Side-chain changes in a nanobody against a DUF1540 protein

The target was a DUF1540 domain-containing protein from Fusobacteriaceae: MKMSQVLDCDAVNCIYNKDKKCHTLAVNIGDKEPLCDTFMTGASKGGFDDVIGGVGSCKVSECSFNKSYECMSTGVHMSIVGDHVDCKTYHKK

The starting binder was a nanobody (VHH): EVQLVESGGRLVRTGGSLRLSCAASGFIDSIDAVGWFRQAPGKEREVVAIIDVKKGKSWHADFVKGRFTISRDNAKNTVYLQMNSLKPEDTAVYYCAAQLSKESVPSDSPPYYWGQGTQVTVSS

A model of the two together, with the target as the first chain:
């Protein structure tokens, strides 16, 4: 099974963000907005330069791409909203 | 802190199999994901496979073509890389790395850690 990859993320203040790409191993998407629970700000960049992260889990059961806490989309777009980061690929059933 | 120790690398013949282990100690409950990476002499490091250790969802790079399988044993706090149908081009130092959850990261620690590497050599 293949993780749905984070295709882009405009949260340039995230420690994992380099050139609008997410350099985590995986991200977790939580309730509400839907929210990136992995988003973190800090003094310096980090992460894994040779990796584009994928969705490890997603709690948003009302999303049409969600099956048993897994994202079945071909990829997700993330965007900063205020002080948090949201999944913009979300589609209500 | 988290410490990662790779083991299992050795010399094997083309077509052989090998299982690498990545044993974690320290703040192990904070680990969200583990990745296997490799670096051959004179080459850039490349990601081989990733596993979400809590849900078990995995990803493998296309160049391993179903020959390698990442897996976990949460009771032993260990992630494995099963490598089958080995080729000389698989010769490299293999590293594991862990990404920690932000809620569990101590304020003076990085959110990720690397192992020391284990050498895999595939002879023709």
């Amino acid at each position: 099974m293949k993780m749905s990859q984070v295709l882009d993320c405009d949260a340039v203040n995230c420690i994992y963000n380099k050139d609008k790409k997410c350099h985590t191993l995986a991200v977790n998407i939580g309730d509400k907005e839907p929210l990136c629970d992995t988003f973190m700000t800090g003094a310096s960049k980090g992460g894994f330069d040779d990796v584009i992260g994928g969705v490890g889990s997603c709690k948003v059961s009302e999303c049409s791409f969600n099956k048993s806490y897994e994202c079945m989309s071909t990829g997700v777009h993330m965007s900063i909203v205020g002080d948090h980061v949201d999944c913009k690929t979300y589609h209500k059933k | 802190e988290v410490q990662l120790v790779e083991s299992g690398g050795r010399l094997v013949r083309t077509g052989g199999s090998l299982r690498l282990s990545c044993a974690a100690s320290g703040f192990i409950d904070s680990i969200d994901a583990v990745g296997w990476f490799r670096q051959a002499p004179g080459k850039e490091r490349e990601v081989v496979a990733i596993i979400d250790v809590k849900k078990g969802k995995s990803w493998h790079a296309d160049f391993v073509k179903g020959r390698f399988t990442i897996s976990r044993d949460n009771a032993k706090n260990t992630v494995y890389l099963q490598m089958n149908s080995l080729k000389p081009e698989d010769t490299a130092v293999y590293y594991c790395a862990a990404q920690l959850s932000k809620e569990s990261v101590p304020s003076d620690s990085p959110p990720y850690y690397w192992g020391q590497g284990t050498q895999v050599t595939v002879s023709s």

The site lay in the target's loops and combined hydrophobic side chains, including Leu25, Met40 and Phe48, with polar Asn28 and exposed backbone. The nanobody met it with its three binding loops (CDR1, CDR2 and CDR3) and part of its framework. Residues are numbered sequentially along each chain, not by an antibody convention.

All structures and binding outcomes here were computer predictions, not measurements. Each round changed the best design so far, called the reference, and was compared with it.

In round 1, following K57E/A97Y/Y112T, the complex showed severely impaired predicted binding. No reliable binding geometry emerged. In the starting design, which remained the reference, CDR3 residues Ala97 and Tyr112 both lay against target Phe48, while Lys57 in CDR2 touched target Met1, Met3 and Glu70. A tyrosine at 97 may have crowded Phe48, and a glutamate at 57 may have repelled Glu70, but the effects could not be separated.

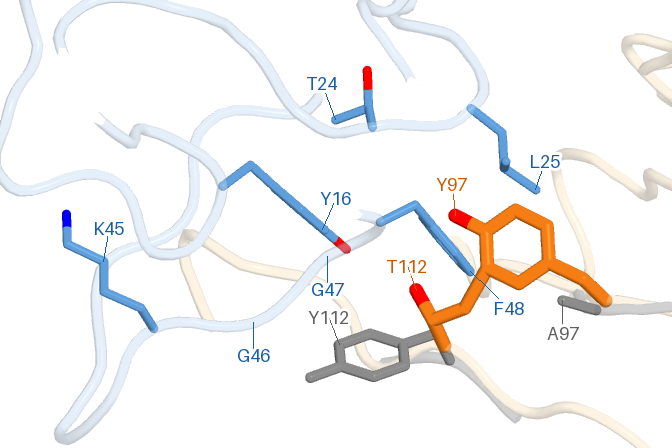
Y112T and A97Y laid onto the earlier pose near target Leu25, Gly47 and Phe48, with old side chains gray, new ones orange and target residues blue. Throughout, dashed lines are the polar contacts of just the one model drawn; the text counts only contacts that most of the models share.

In round 2, the predicted effect of K55I was stronger binding. Lys55 in CDR2 had only grazed target Ser57, whereas isoleucine settled against both Ser57 and Tyr69. A branched hydrocarbon probably suited the aromatic ring better than a flexible, charged chain did. This variant became the reference.

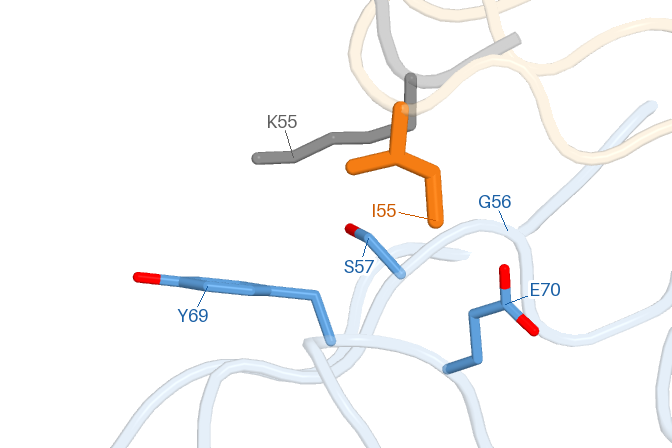
K55I beside target Ser57 and Tyr69.

When I50V/I55F/Y112W went into the binder in round 3, predicted affinity held, and the reference stayed. Val50 in CDR2 still reached target Leu25, and Phe55 covered the same residues as isoleucine. Trp112 added contact with target Tyr16 but lost the tyrosine's hydrogen bond to the Gly47 backbone, perhaps an even trade.

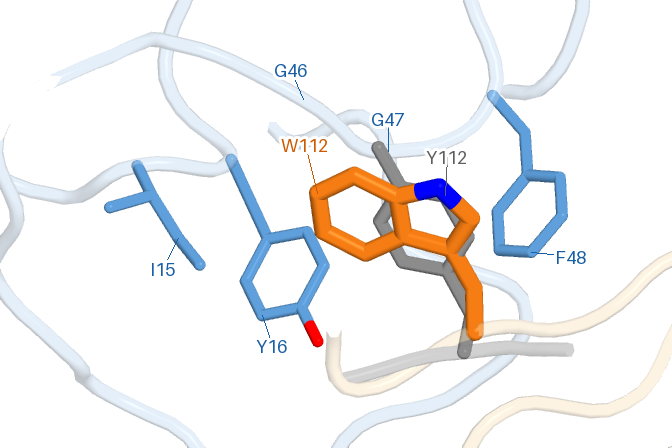
Y112W beside target Tyr16, Gly47 and Phe48.

In the modelled complex of round 4, the D52H/K57M/E103Y variant bound more favorably than the reference. His52 in CDR2 kept the aspartate's contact with target Gly56 and added a hydrogen bond to Asn28. Where Lys57 had touched only Glu70 in the reference, Met57 also lay along target Met1, Lys2 and Met3, and neighbouring binder Ser58 formed backbone hydrogen bonds with Met1 and Met3. Tyr103 in CDR3 merely brushed target Asp37, replacing a glutamate with no steady partner. The contacts suggested a closer fit of CDR2, though no change was isolated. All three were carried forward.

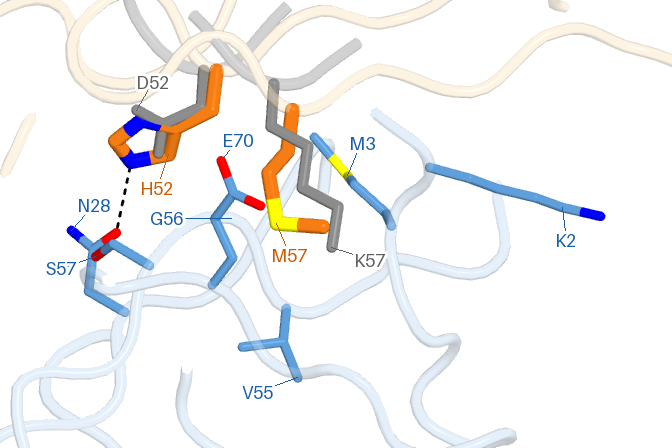
K57M and D52H near target Met3, Asn28, Gly56 and Glu70.

Following Y112V in round 5, computed binding was essentially unchanged, and the tyrosine was retained. It had spanned target Tyr16, Gly46, Gly47 and Phe48 and hydrogen-bonded to the Gly47 backbone, while valine reached only Phe48. Hydrophobic contact with that ring therefore seemed to be the main job of position 112.

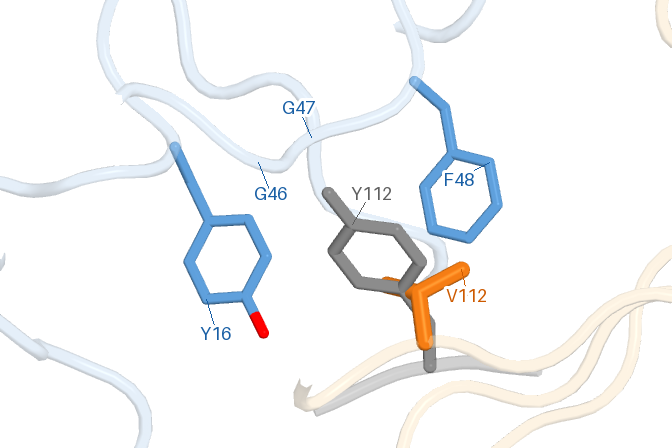
Y112V beside target Tyr16, Gly46, Gly47 and Phe48.

In round 6, S58D was expected to make binding neither stronger nor weaker. The aspartate kept the backbone pairing with target Met3 but lost serine's hydrogen bonds to Met1, suggesting that the very end of the target chain contributed little. The change was not kept.

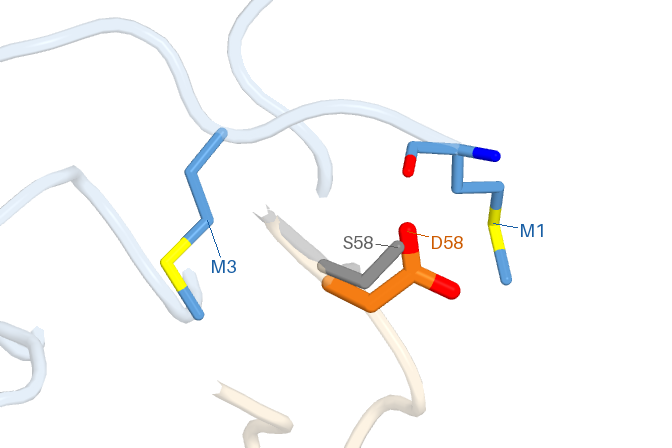
S58D beside target Met1 and Met3.

With D32E/I50A/M57K in the binder in round 7, predicted affinity fell, and the reference stood. Glu32 in CDR1 preserved the hydrogen bond to target Asn28, but Ala50 no longer reached Leu25. Lys57 gave up contact with target Met1 and Lys2, and binder Ser58 lost its backbone pairing. Either the thinner cover over Leu25 or the loosening of CDR2 could have been responsible.

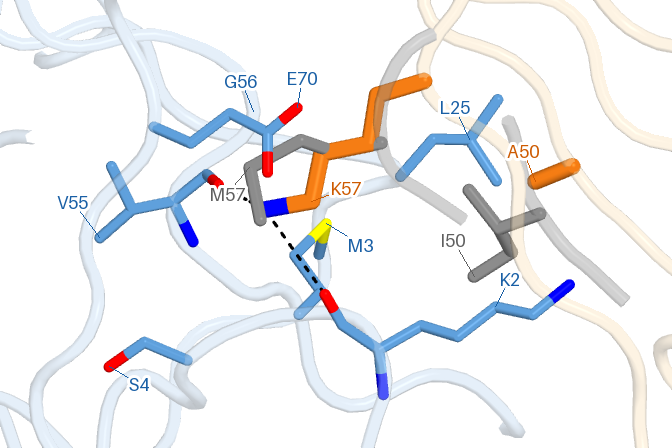
M57K and I50A near target Lys2, Met3, Leu25 and Glu70.

As modelled in round 8, the S58W variant bound about as favorably as the reference and did not replace it. Tryptophan kept the backbone bonds to target Met1 and Met3 and rested against Met1 and Lys2. Since serine, aspartate and tryptophan fared alike, position 58 probably worked mainly through its backbone.

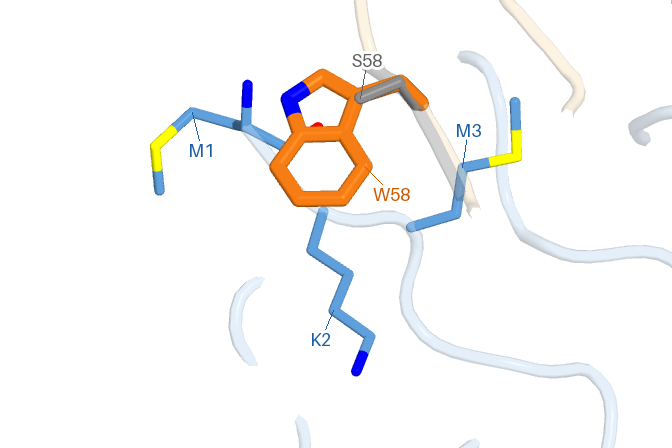
S58W beside target Met1, Lys2 and Met3.

Following H52P in round 9, the complex showed impaired predicted binding, so histidine stayed. Proline still touched target Gly56 but had no group to hydrogen-bond with Asn28. Nearby, binder Ile55 lost target Ser57, while binder Met57 gained a backbone bond to Gly56. The cost plausibly came from the missing Asn28 bond, from proline's rigid ring reshaping the loop, or from both.

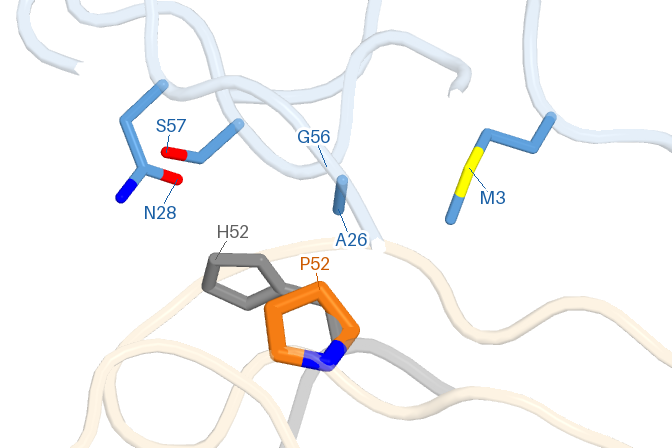
H52P near target Asn28, Gly56 and Ser57.

In round 10, the predicted effect of G35I was far weaker binding. Gly35 in CDR1 had sat just within reach of target Leu25, and the variant could not be placed on the target with confidence. Glycine has no side chain, so its faint contact may have marked a space too tight for isoleucine. Glycine was retained.

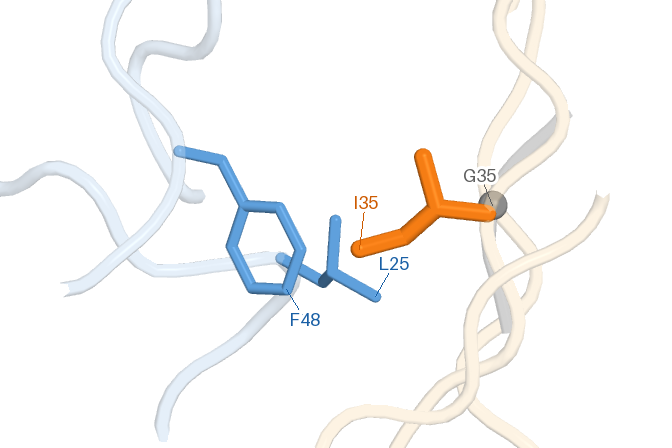
G35I laid onto the earlier pose beside target Leu25 and Phe48.

When D32N was introduced in round 11, computed affinity held steady, as did the reference. Asparagine kept the hydrogen bond to target Asn28 and, being a donor as well as an acceptor, added one to the Ala26 backbone. An extra hydrogen bond often only replaces one to water, which may explain the lack of gain.

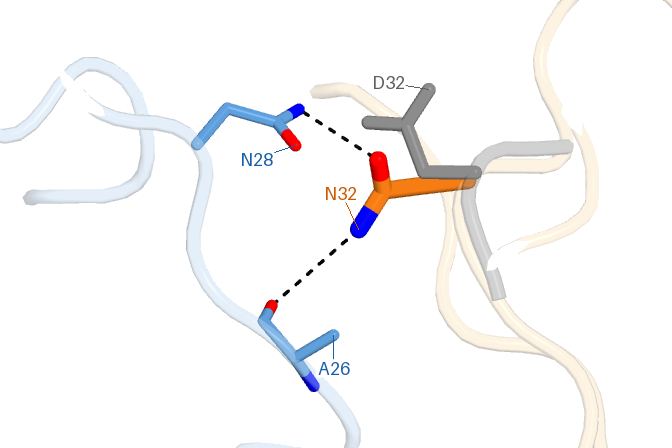
D32N beside target Ala26 and Asn28.

In round 12, the H52F/P111I/Y112W variant was modelled as binding far less favorably than the reference and was dropped. It yielded no trustworthy complex. Phenylalanine could not reproduce the His52 hydrogen bond to target Asn28, and isoleucine replaced a rigid CDR3 proline that had rested on target Ile15 and Met40. Y112W had been tolerated within round 3, so suspicion fell on the other two changes or on the combination.

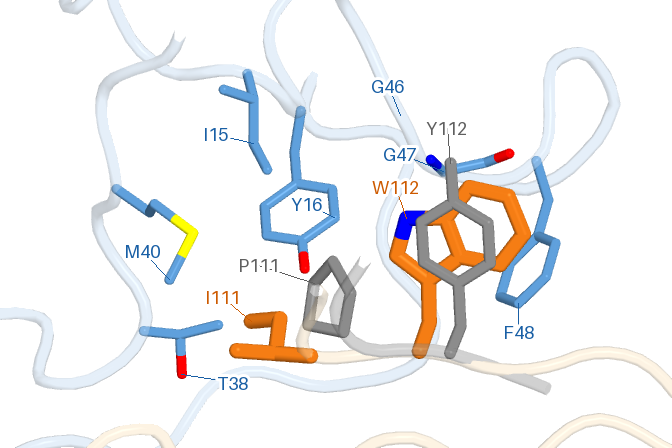
Y112W and P111I near target Ile15, Tyr16, Met40 and Phe48.

Following I50V/Y103L/Y112W in round 13, predicted binding stayed about the same, and the reference was kept. Val50 maintained contact with target Leu25, and Trp112 held Phe48 while losing Gly47. Leu103 gave up the tyrosine's slight contact with target Asp37, which hinted that it had mattered little.

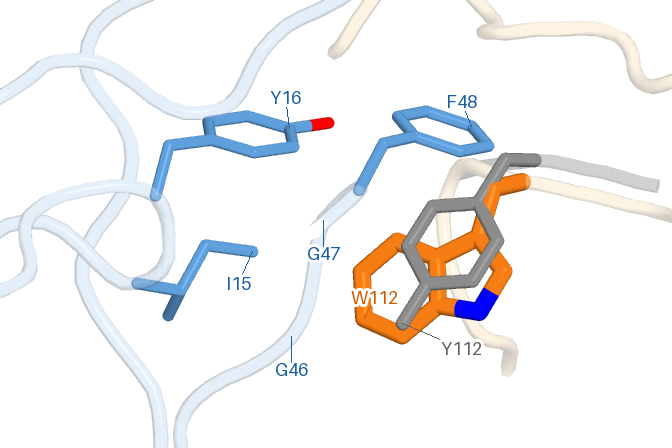
Y112W beside target Tyr16, Gly46 and Phe48.

In round 14, the computed effect of I50V/W59T/Y112I was stronger binding. Val50 again met target Leu25, and position 59 in CDR2 stayed peripheral, brushing target Lys2 and Met3 instead of Gln5. Ile112 kept target Gly47 and Phe48 but gave up Tyr16, Gly46 and the hydrogen bond. Meanwhile binder Pro110 gained Gly46 and took over target Ile15 from binder Pro111. Smaller side chains may have let CDR3 settle differently, but the contacts did not clearly explain the gain. The variant became the reference.

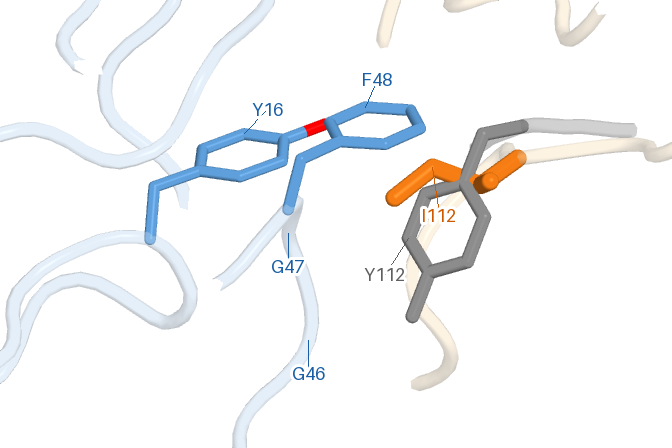
Y112I beside target Tyr16, Gly46, Gly47 and Phe48.

Once A33I/M57K/K102A entered the binder in round 15, predicted affinity fell steeply, and the changes were discarded. In CDR1, Ile33 touched target Ala26 as well as Leu25, alanine's partner. Lys57 left target Met3 and Glu70 for Gly56 and Tyr69. In CDR3, Ala102 kept target Met40 but lost lysine's hydrogen bonds to the Asp37 and Phe39 backbone. The whole binder shifted, and its framework residues Phe37 and Val47 let go of target Asp50. Added bulk and lost anchoring may both have contributed.

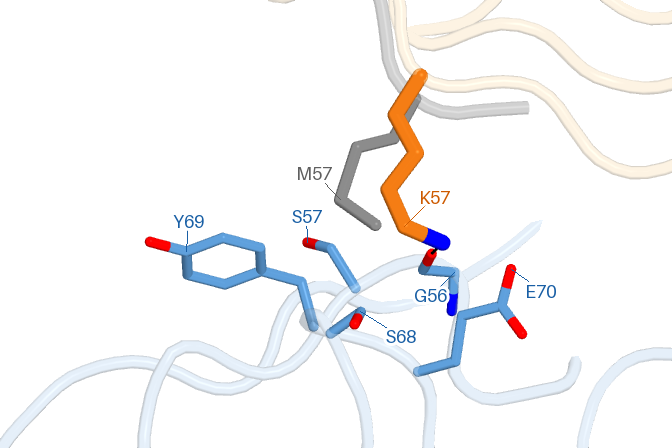
M57K near target Gly56, Tyr69 and Glu70, with the old binder laid onto the new pose.

In round 16, the D32T/S107G/P110G variant was computed to bind far less favorably than the reference, which remained in place. No dependable arrangement was found. Previously, binder Asp32 had bonded to target Asn28, Ser107 had skimmed Met40, and Pro110 had lain against Ile15 and Gly46. Two glycines could have made CDR3 too flexible, and threonine may have missed Asn28, but neither explanation was tested alone.

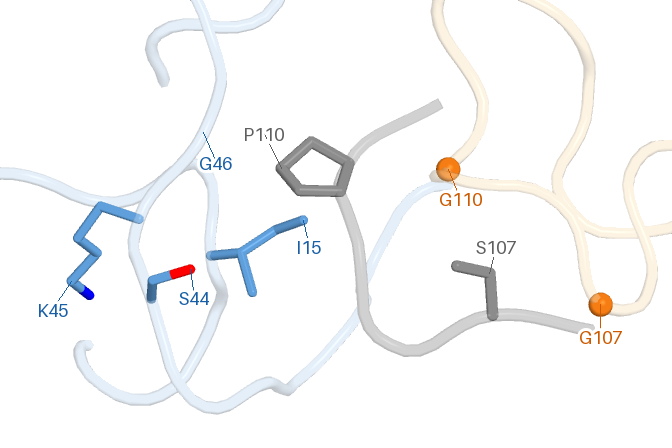
P110G and S107G near target Ile15, Ser44, Lys45 and Gly46.

The best design overall was that of round 14. It carried I50V/D52H/K55I/K57M/W59T/E103Y/Y112I, had a confidently modelled interface, and was predicted to bind far better than the start: EVQLVESGGRLVRTGGSLRLSCAASGFIDSIDAVGWFRQAPGKEREVVAVIHVKIGMSTHADFVKGRFTISRDNAKNTVYLQMNSLKPEDTAVYYCAAQLSKYSVPSDSPPIYWGQGTQVTVSS

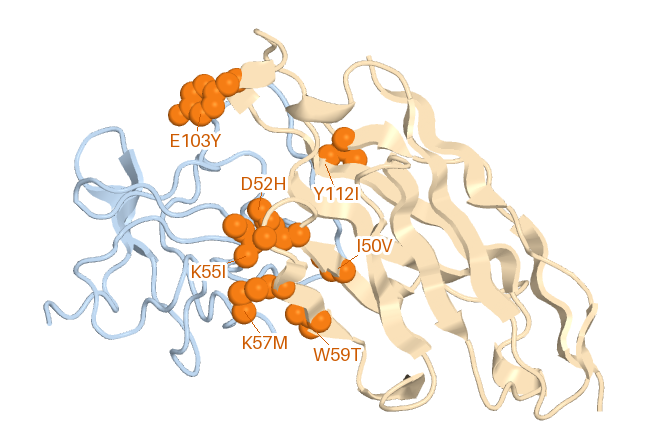
The whole final complex, with the target pale blue, the binder pale orange and side chains that differ from the start as orange spheres.

Taken together, the predictions favored a close hydrophobic fit around target Leu25 and Phe48. Binder Ala33, Phe37, Ala97 and Trp114 supplied it, along with valine or isoleucine at 50 and a hydrophobic residue at 112, isoleucine in the best design. In CDR2 they favored a nonpolar residue at 55 against target Tyr69, methionine at 57 beside Met3, and backbone pairing at 58, where the side chain could vary.

The favored polar pattern placed histidine at 52 and aspartate or asparagine at 32 next to target Asn28, with binder Gln99 and Lys102 bonding to exposed target backbone, although Gln99 was never varied. Single changes argued against isoleucine at 35 and proline at 52. Less certainly, because the changes came in groups, the predictions also argued against bulk at 33 or 97, alanine at 50 or 102, a charge at 57, and replacing Pro110 or Pro111.